Q: The target is NADH-quinone reductase from Alteromonadaceae, possibly a single domain of it: MNKFYFRDIENDPVVINYLEVQSFEMNVYLVLICIGQRSGLVYDNEDKPMRFYSAGQIRELFAHCHVEKSVMKHDTPYDEMIGNPPKASHSVALPFTMALPY

The starting design is a 67-residue minibinder: NEDKEIVEKLEKVYEKGKLKELSNIFLGYPEEDMKKYIEQGKAEEYLQKLKKDATIEEIKAILEYVL

Structure prediction before any mutation:
Amino acid sequence: MNKFYFRDIENDPVVINYLEVQSFEMNVYLVLICIGQRSGLVYDNEDKPMRFYSAGQIRELFAHCHVEKSVMKHDTPYDEMIGNPPKASHSVALPFTMALPY
Amino acid sequence: NEDKEIVEKLEKVYEKGKLKELSNIFLGYPEEDMKKYIEQGKAEEYLQKLKKDATIEEIKAILEYVL
Repeated sequence: MNKFYFRDIENDPVVINYLEVQSFEMNVYLVLICIGQRSGLVYDNEDKPMRFYSAGQIRELFAHCHVEKSVMKHDTPYDEMIGNPPKASHSVALPFTMALPY
Repeated sequence: NEDKEIVEKLEKVYEKGKLKELSNIFLGYPEEDMKKYIEQGKAEEYLQKLKKDATIEEIKAILEYVL
């Protein structure tokens, strides 16, 4: 997986082929993007996955980019002491639009 | 109409005690605020707040997932 530093995206009207908002039960979003054949999380200036705190924030911070496809993936940790369930991971794709709703 | 359908789903999420799950997906909309609006009979008004940050399709999909 690649790393995409937000500082590099912030100044350039990049064409993003795929933007995935990753939702966890931790009150933050992470963002994964694909540009061409490279894909990876968006990182902050401290070399950590950048944390986003609302859908509006994500839309505003990427408003200068052209996003071809976007979704939200929500992952519930159906955790327990034992590892992952042997069946499907509990992840769901939900619609997410980059256009402002108003 | 669409708003009435969505309001009914939001009220049903409340009745099932699943507002916390909704707030975990829809960041920026605390469970306590949703609960207060719904209990005061203002679920329609709260839907208008959500529509400022999401489309009807997005809101409906999240509610249907939680239900």

Where is the site?

A: It spans the target's Ser23 to Tyr29, Tyr53 to Arg59, Met72 to Thr76 and Val92 to Pro101, taking in strands, loops and part of a helix. All structures and outcomes here are computed, and none has been tested experimentally.

Q: What does Glu58→Gln, in the binder's fifth helix, do?

A: It is predicted to weaken binding. The substitution removes a negative charge, but neither the starting design nor the variant is placed reliably on the target, so contacts offer no explanation.

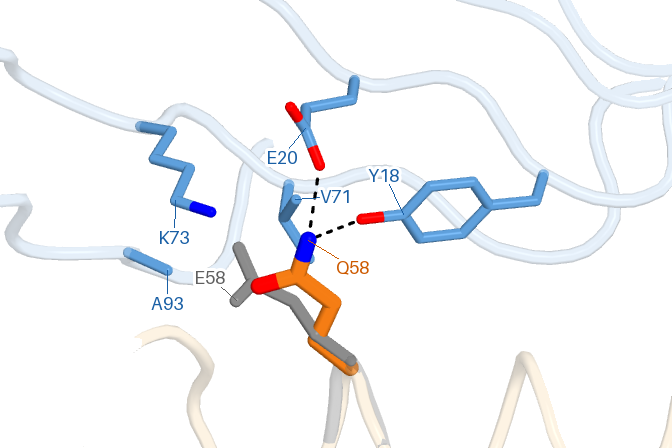
Glu58→Gln near target Tyr18, Glu20, Val71, Lys73 and Ala93, with the old binder laid onto the new pose (old side chain gray, new orange, target residues blue). These views use one predicted model apiece and draw its polar contacts as dashes; a bond that most other predictions lack is treated as absent in the text.

Q: And Leu67→Gln, at the binder's C-terminus?

A: This is predicted to weaken binding too. A hydrophobic side chain becomes polar, but the binder's placement remains uncertain and the cause is unclear.

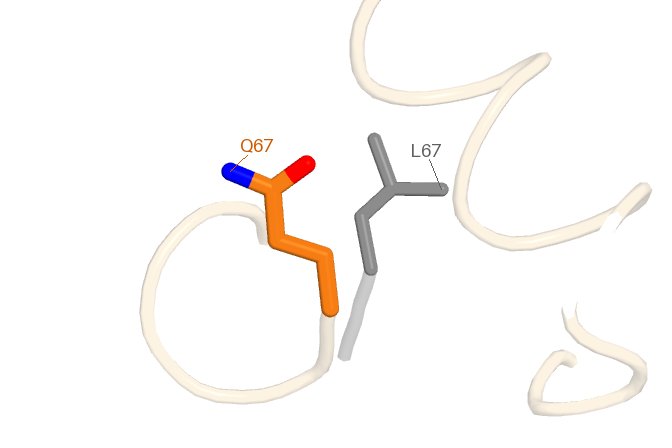
Leu67→Gln, with no target residue near enough to draw.

Q: How does Ala61→Val, in the fifth helix, fare?

A: Weaker binding is predicted. Valine's branched side chain suits helices less well than alanine, which might matter, though there is no trustworthy pose to judge from.

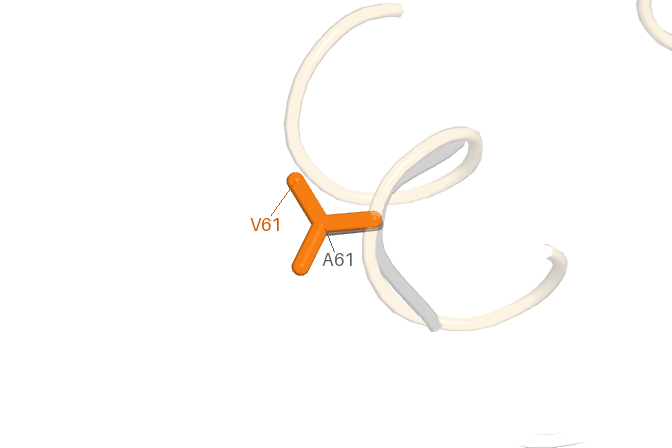
Ala61→Val, with the old binder laid onto the new pose and no target residue within drawing range.

Q: What about Leu27→Ala, in the loop after the second helix?

A: It is predicted to strengthen binding, and the variant becomes the parent sequence. The binder now settles into a defined position: Ala27 rests against the target's Asn27 and Tyr29, and its backbone hydrogen-bonds to that tyrosine. The smaller side chain probably lets the loop approach closely.

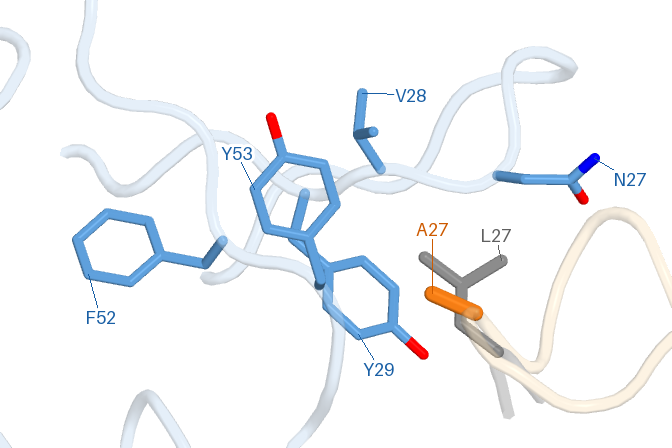
Leu27→Ala beside target Asn27, Val28, Tyr29, Phe52 and Tyr53.

Q: What happens with Lys52→Asp, in the fourth helix?

A: It is predicted to weaken binding sharply. Lys52 only grazes the target's Pro101, yet with aspartate the binder has no dependable pose. That faint contact hardly explains the loss; reversing the charge or destabilizing the helix might.

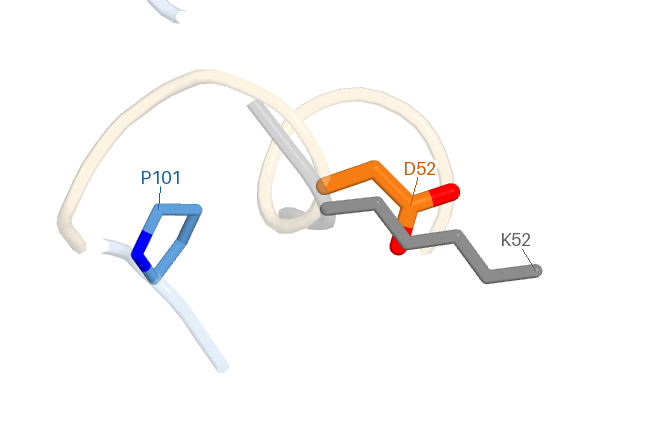
Lys52→Asp near target Pro101.

Q: And Ile25→Lys, in the second helix?

A: The prediction is much weaker binding. Ile25 lies against the target's His74 while its backbone hydrogen-bonds to the target's Tyr29. With lysine the placement becomes uncertain, perhaps because a charge is poorly tolerated near the target's nonpolar Met72 and Leu94.

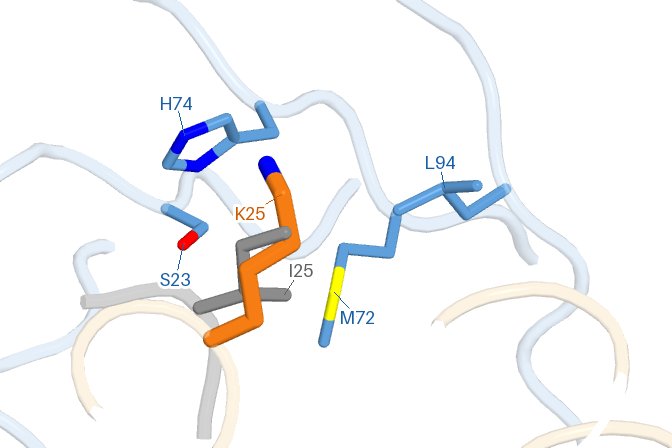
Ile25→Lys, with the variant laid onto the earlier pose, among target Ser23, Met72, His74 and Leu94.

Q: What does Ile25→Asn do at the same position?

A: It is also predicted to weaken binding greatly, again leaving no reliable pose. Asparagine is neutral, so charge alone cannot account for both results. The likelier common cause is losing isoleucine's hydrophobic surface against the target's His74.

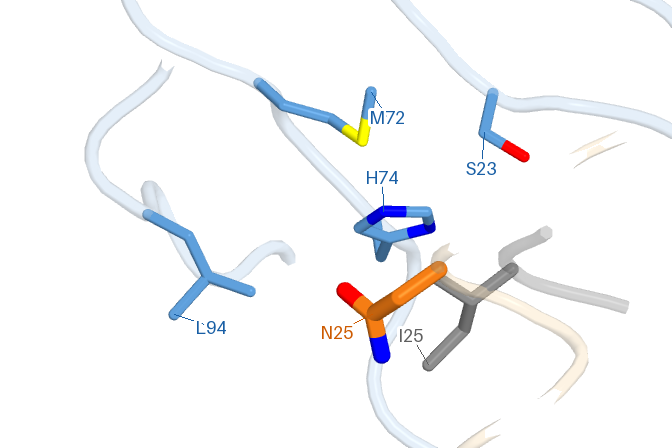
Ile25→Asn among target Ser23, Met72, His74 and Leu94.

Q: How about Ala54→Tyr, in the loop after the fourth helix?

A: This is predicted to strengthen binding and is carried forward. Alanine merely brushes the target's Arg59 and Pro101, whereas tyrosine hydrogen-bonds to the target's Tyr29 and leans on its Ala55. The binder's Tyr65 also gains contact with target His74. The ring's reach and hydroxyl seem to outweigh what is lost: binder Ala27's packing with target Asn27, and binder Asp53's hydrogen bond to the backbone of target Gly56.

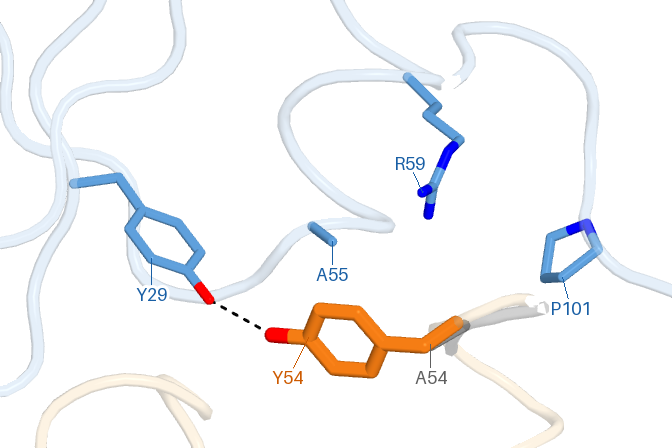
Ala54→Tyr beside target Tyr29, Ala55, Arg59 and Pro101.

Q: What comes of Ser23→Leu, in the binder's second helix?

A: It is predicted to weaken binding. Both side chains only skim the target's Asn27, so the contacts do not explain the change. Leucine may add hydrophobic surface that has nowhere to be buried.

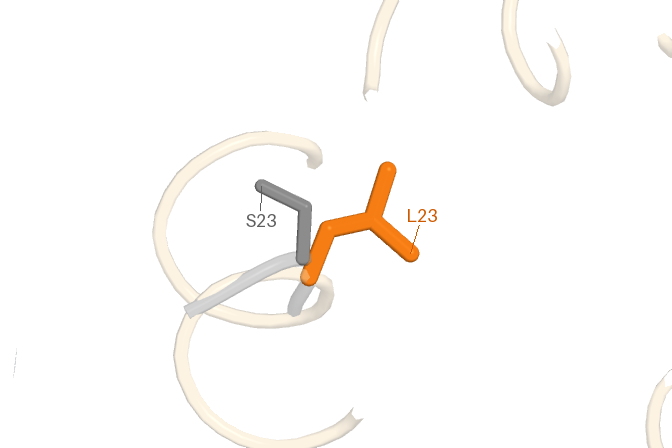
Ser23→Leu, with no target residue close enough to show.

Q: And Ala27→Gly?

A: Binding is predicted to weaken. Glycine keeps the backbone hydrogen bond to the target's Tyr29 but lacks the methyl group that nestles against it, and may loosen the loop. Taken with the leucine result, this suggests that the position needs a side chain, but a small one.

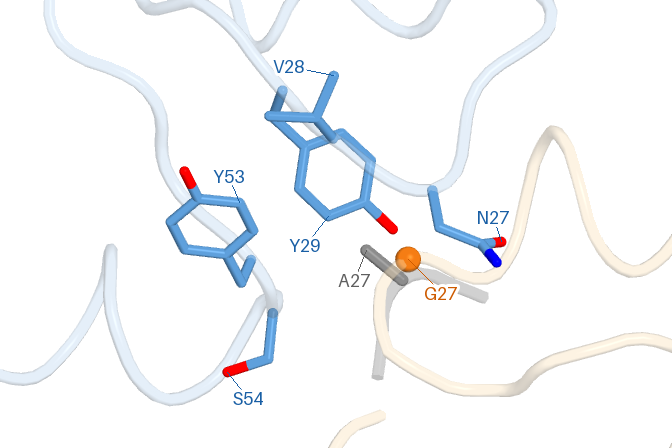
Ala27→Gly beside target Asn27, Val28, Tyr29, Tyr53 and Ser54.

Q: What if Asn24→His, Phe26→Leu and Lys52→Arg come together?

A: The combination is predicted to strengthen binding and becomes the parent sequence. In the second helix, His24 sits against the target's Glu25, as asparagine does. In the adjoining loop, Leu26 lightly touches target Tyr29, while phenylalanine also skims target Asn27. Arg52 keeps the positive charge and the glancing contact with target Pro101.

The gains appear nearby: binder Ala27 meets target Val28, and binder Gly28 forms a backbone-to-backbone hydrogen bond with target Tyr53. The loop may be better seated, but no single substitution can take the credit.

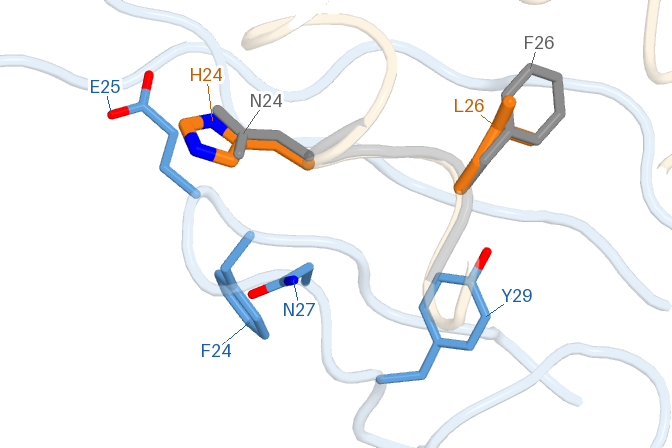
Asn24→His and Phe26→Leu near target Phe24, Glu25, Asn27 and Tyr29.

Q: What does Ile59→Leu do, in the fifth helix?

A: Stronger binding is predicted, so leucine stays. Neither residue has a lasting contact with the target, but the backbone of binder His24 gains a hydrogen bond to target Ser23. The effect is presumably indirect, perhaps through leucine's greater helix preference or altered packing inside the binder.

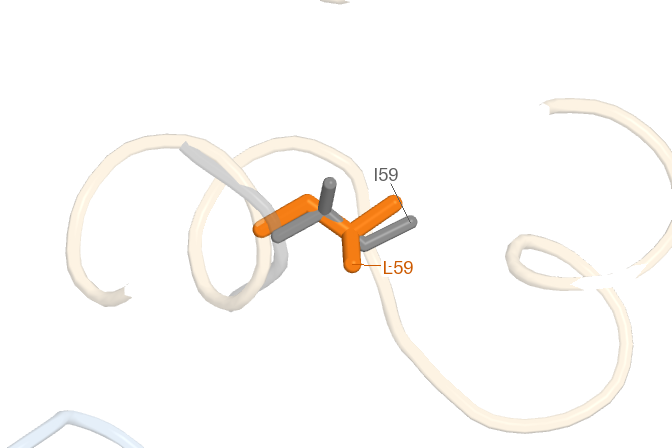
Ile59→Leu, with no target residue within drawing range.

Q: And Ala61→Pro?

A: It is predicted to weaken binding. Proline lies against the target's Pro95 just as alanine does, and binder Ile62 even gains contact with target Leu94, so the contacts do not account for the result. Proline lacks the amide hydrogen used in helical bonding and, like valine here, may suit the helix less well than alanine.

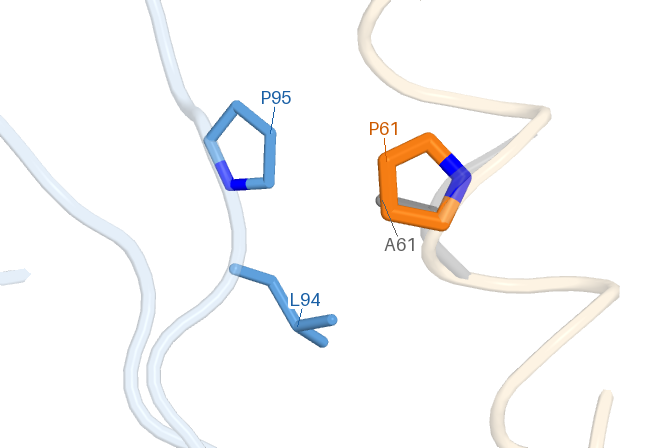
Ala61→Pro beside target Leu94 and Pro95.

Q: What about Glu11→Ile, in the first helix, with His24→Asn?

A: Predicted binding is essentially unchanged, and the parent sequence stays as it is. Position 11 makes no sustained target contact in either form. Asn24 gives up histidine's backbone hydrogen bond to target Ser23 and its packing with target Glu25, only brushing those residues and His74. Either those interactions matter little or the two substitutions offset each other.

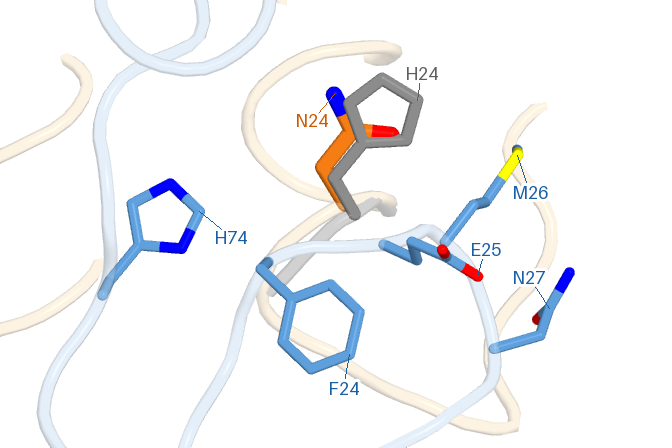
His24→Asn near target Phe24, Glu25, Met26, Asn27 and His74.

Q: How do Asn1→Ser and Leu67→Gln fare together, at the binder's ends?

A: The pair is predicted to strengthen binding, and both are kept. Neither end engages the target steadily before or after, so contacts give no reason. Leu67→Gln alone is unfavorable in the starting design, but that background differs too much to credit Ser1.

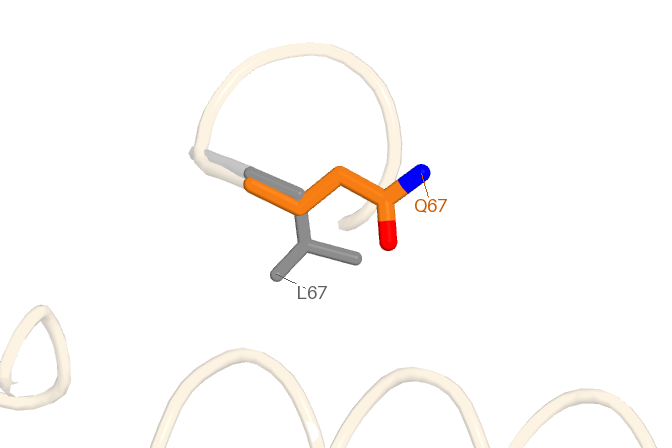
Leu67→Gln, with no target residue near enough to show.

Q: And Gly28→Leu, in the loop after the second helix?

A: This is predicted to weaken binding. Glycine sits lightly by the target's Asn27 and Tyr53, while leucine presses on its Ser54. Binder Glu21 gains contact with target His74, and binder Ser23 and Ala27 hydrogen-bond to target Asn27. However, Ala27 loses its packing with target Val28 and its backbone bond to target Tyr29. Binder Asp53 also loses its bond to target Gly56, which the parent sequence has regained. The added bulk probably shifts the loop out of its seat.

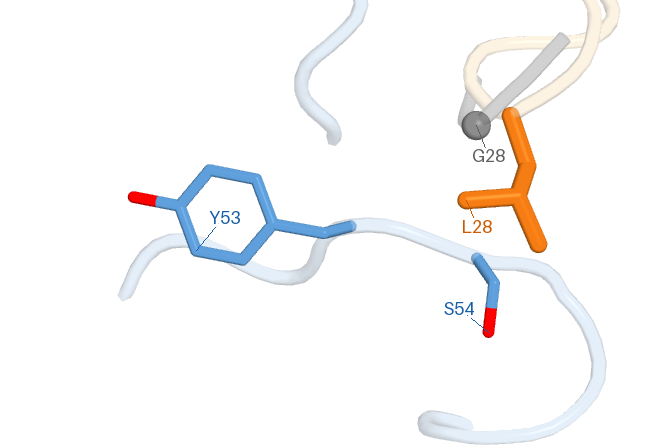
Gly28→Leu beside target Tyr53 and Ser54.

Q: Which design comes out best overall?

A: The one completed by Asn1→Ser and Leu67→Gln: SEDKEIVEKLEKVYEKGKLKELSHILAGYPEEDMKKYIEQGKAEEYLQKLKRDYTIEELKAILEYVQ

It also carries Asn24→His, Phe26→Leu, Leu27→Ala, Lys52→Arg, Ala54→Tyr and Ile59→Leu. It is predicted to bind far more strongly than the starting design, with a confidently modelled interface.

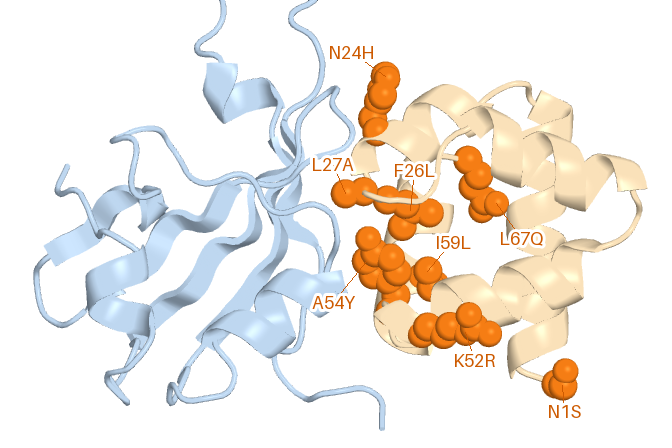
The final complex, with the target pale blue, the binder pale orange and the side chains that differ from the start as orange spheres.

Q: What does this target want from a binder?

A: The predictions favor a close fit around the target's Tyr29, which hydrogen-bonds to the backbones of binder Ile25 and Ala27 and to the side chain of binder Tyr54. That calls for a hydrophobic residue at 25 against target His74, a small one at 27 against target Val28 and Tyr29, glycine at 28, and a hydrogen-bonding aromatic at 54. Binder His24 adds contacts with target Ser23 and Glu25, though it may be replaceable.

Further along, binder Asp53 hydrogen-bonds to the target's Gly56 and Arg59. The acidic Glu58 forms a salt bridge with that arginine, lies against target Phe96 and bonds to the backbone of target Thr97. The small Ala61 meets target Pro95, and the aromatic Tyr65 covers target His74 and Val92. Asp53 and Tyr65 are never varied, so their roles rest on the modelled contacts alone.

In the binder, the predictions disfavor polar or charged residues at 25, leucine at 23, 27 or 28, glycine at 27, aspartate in place of a basic residue at 52, and proline at 61. Glutamine at 58 and valine at 61 also look unfavorable, though both are judged without a reliable pose.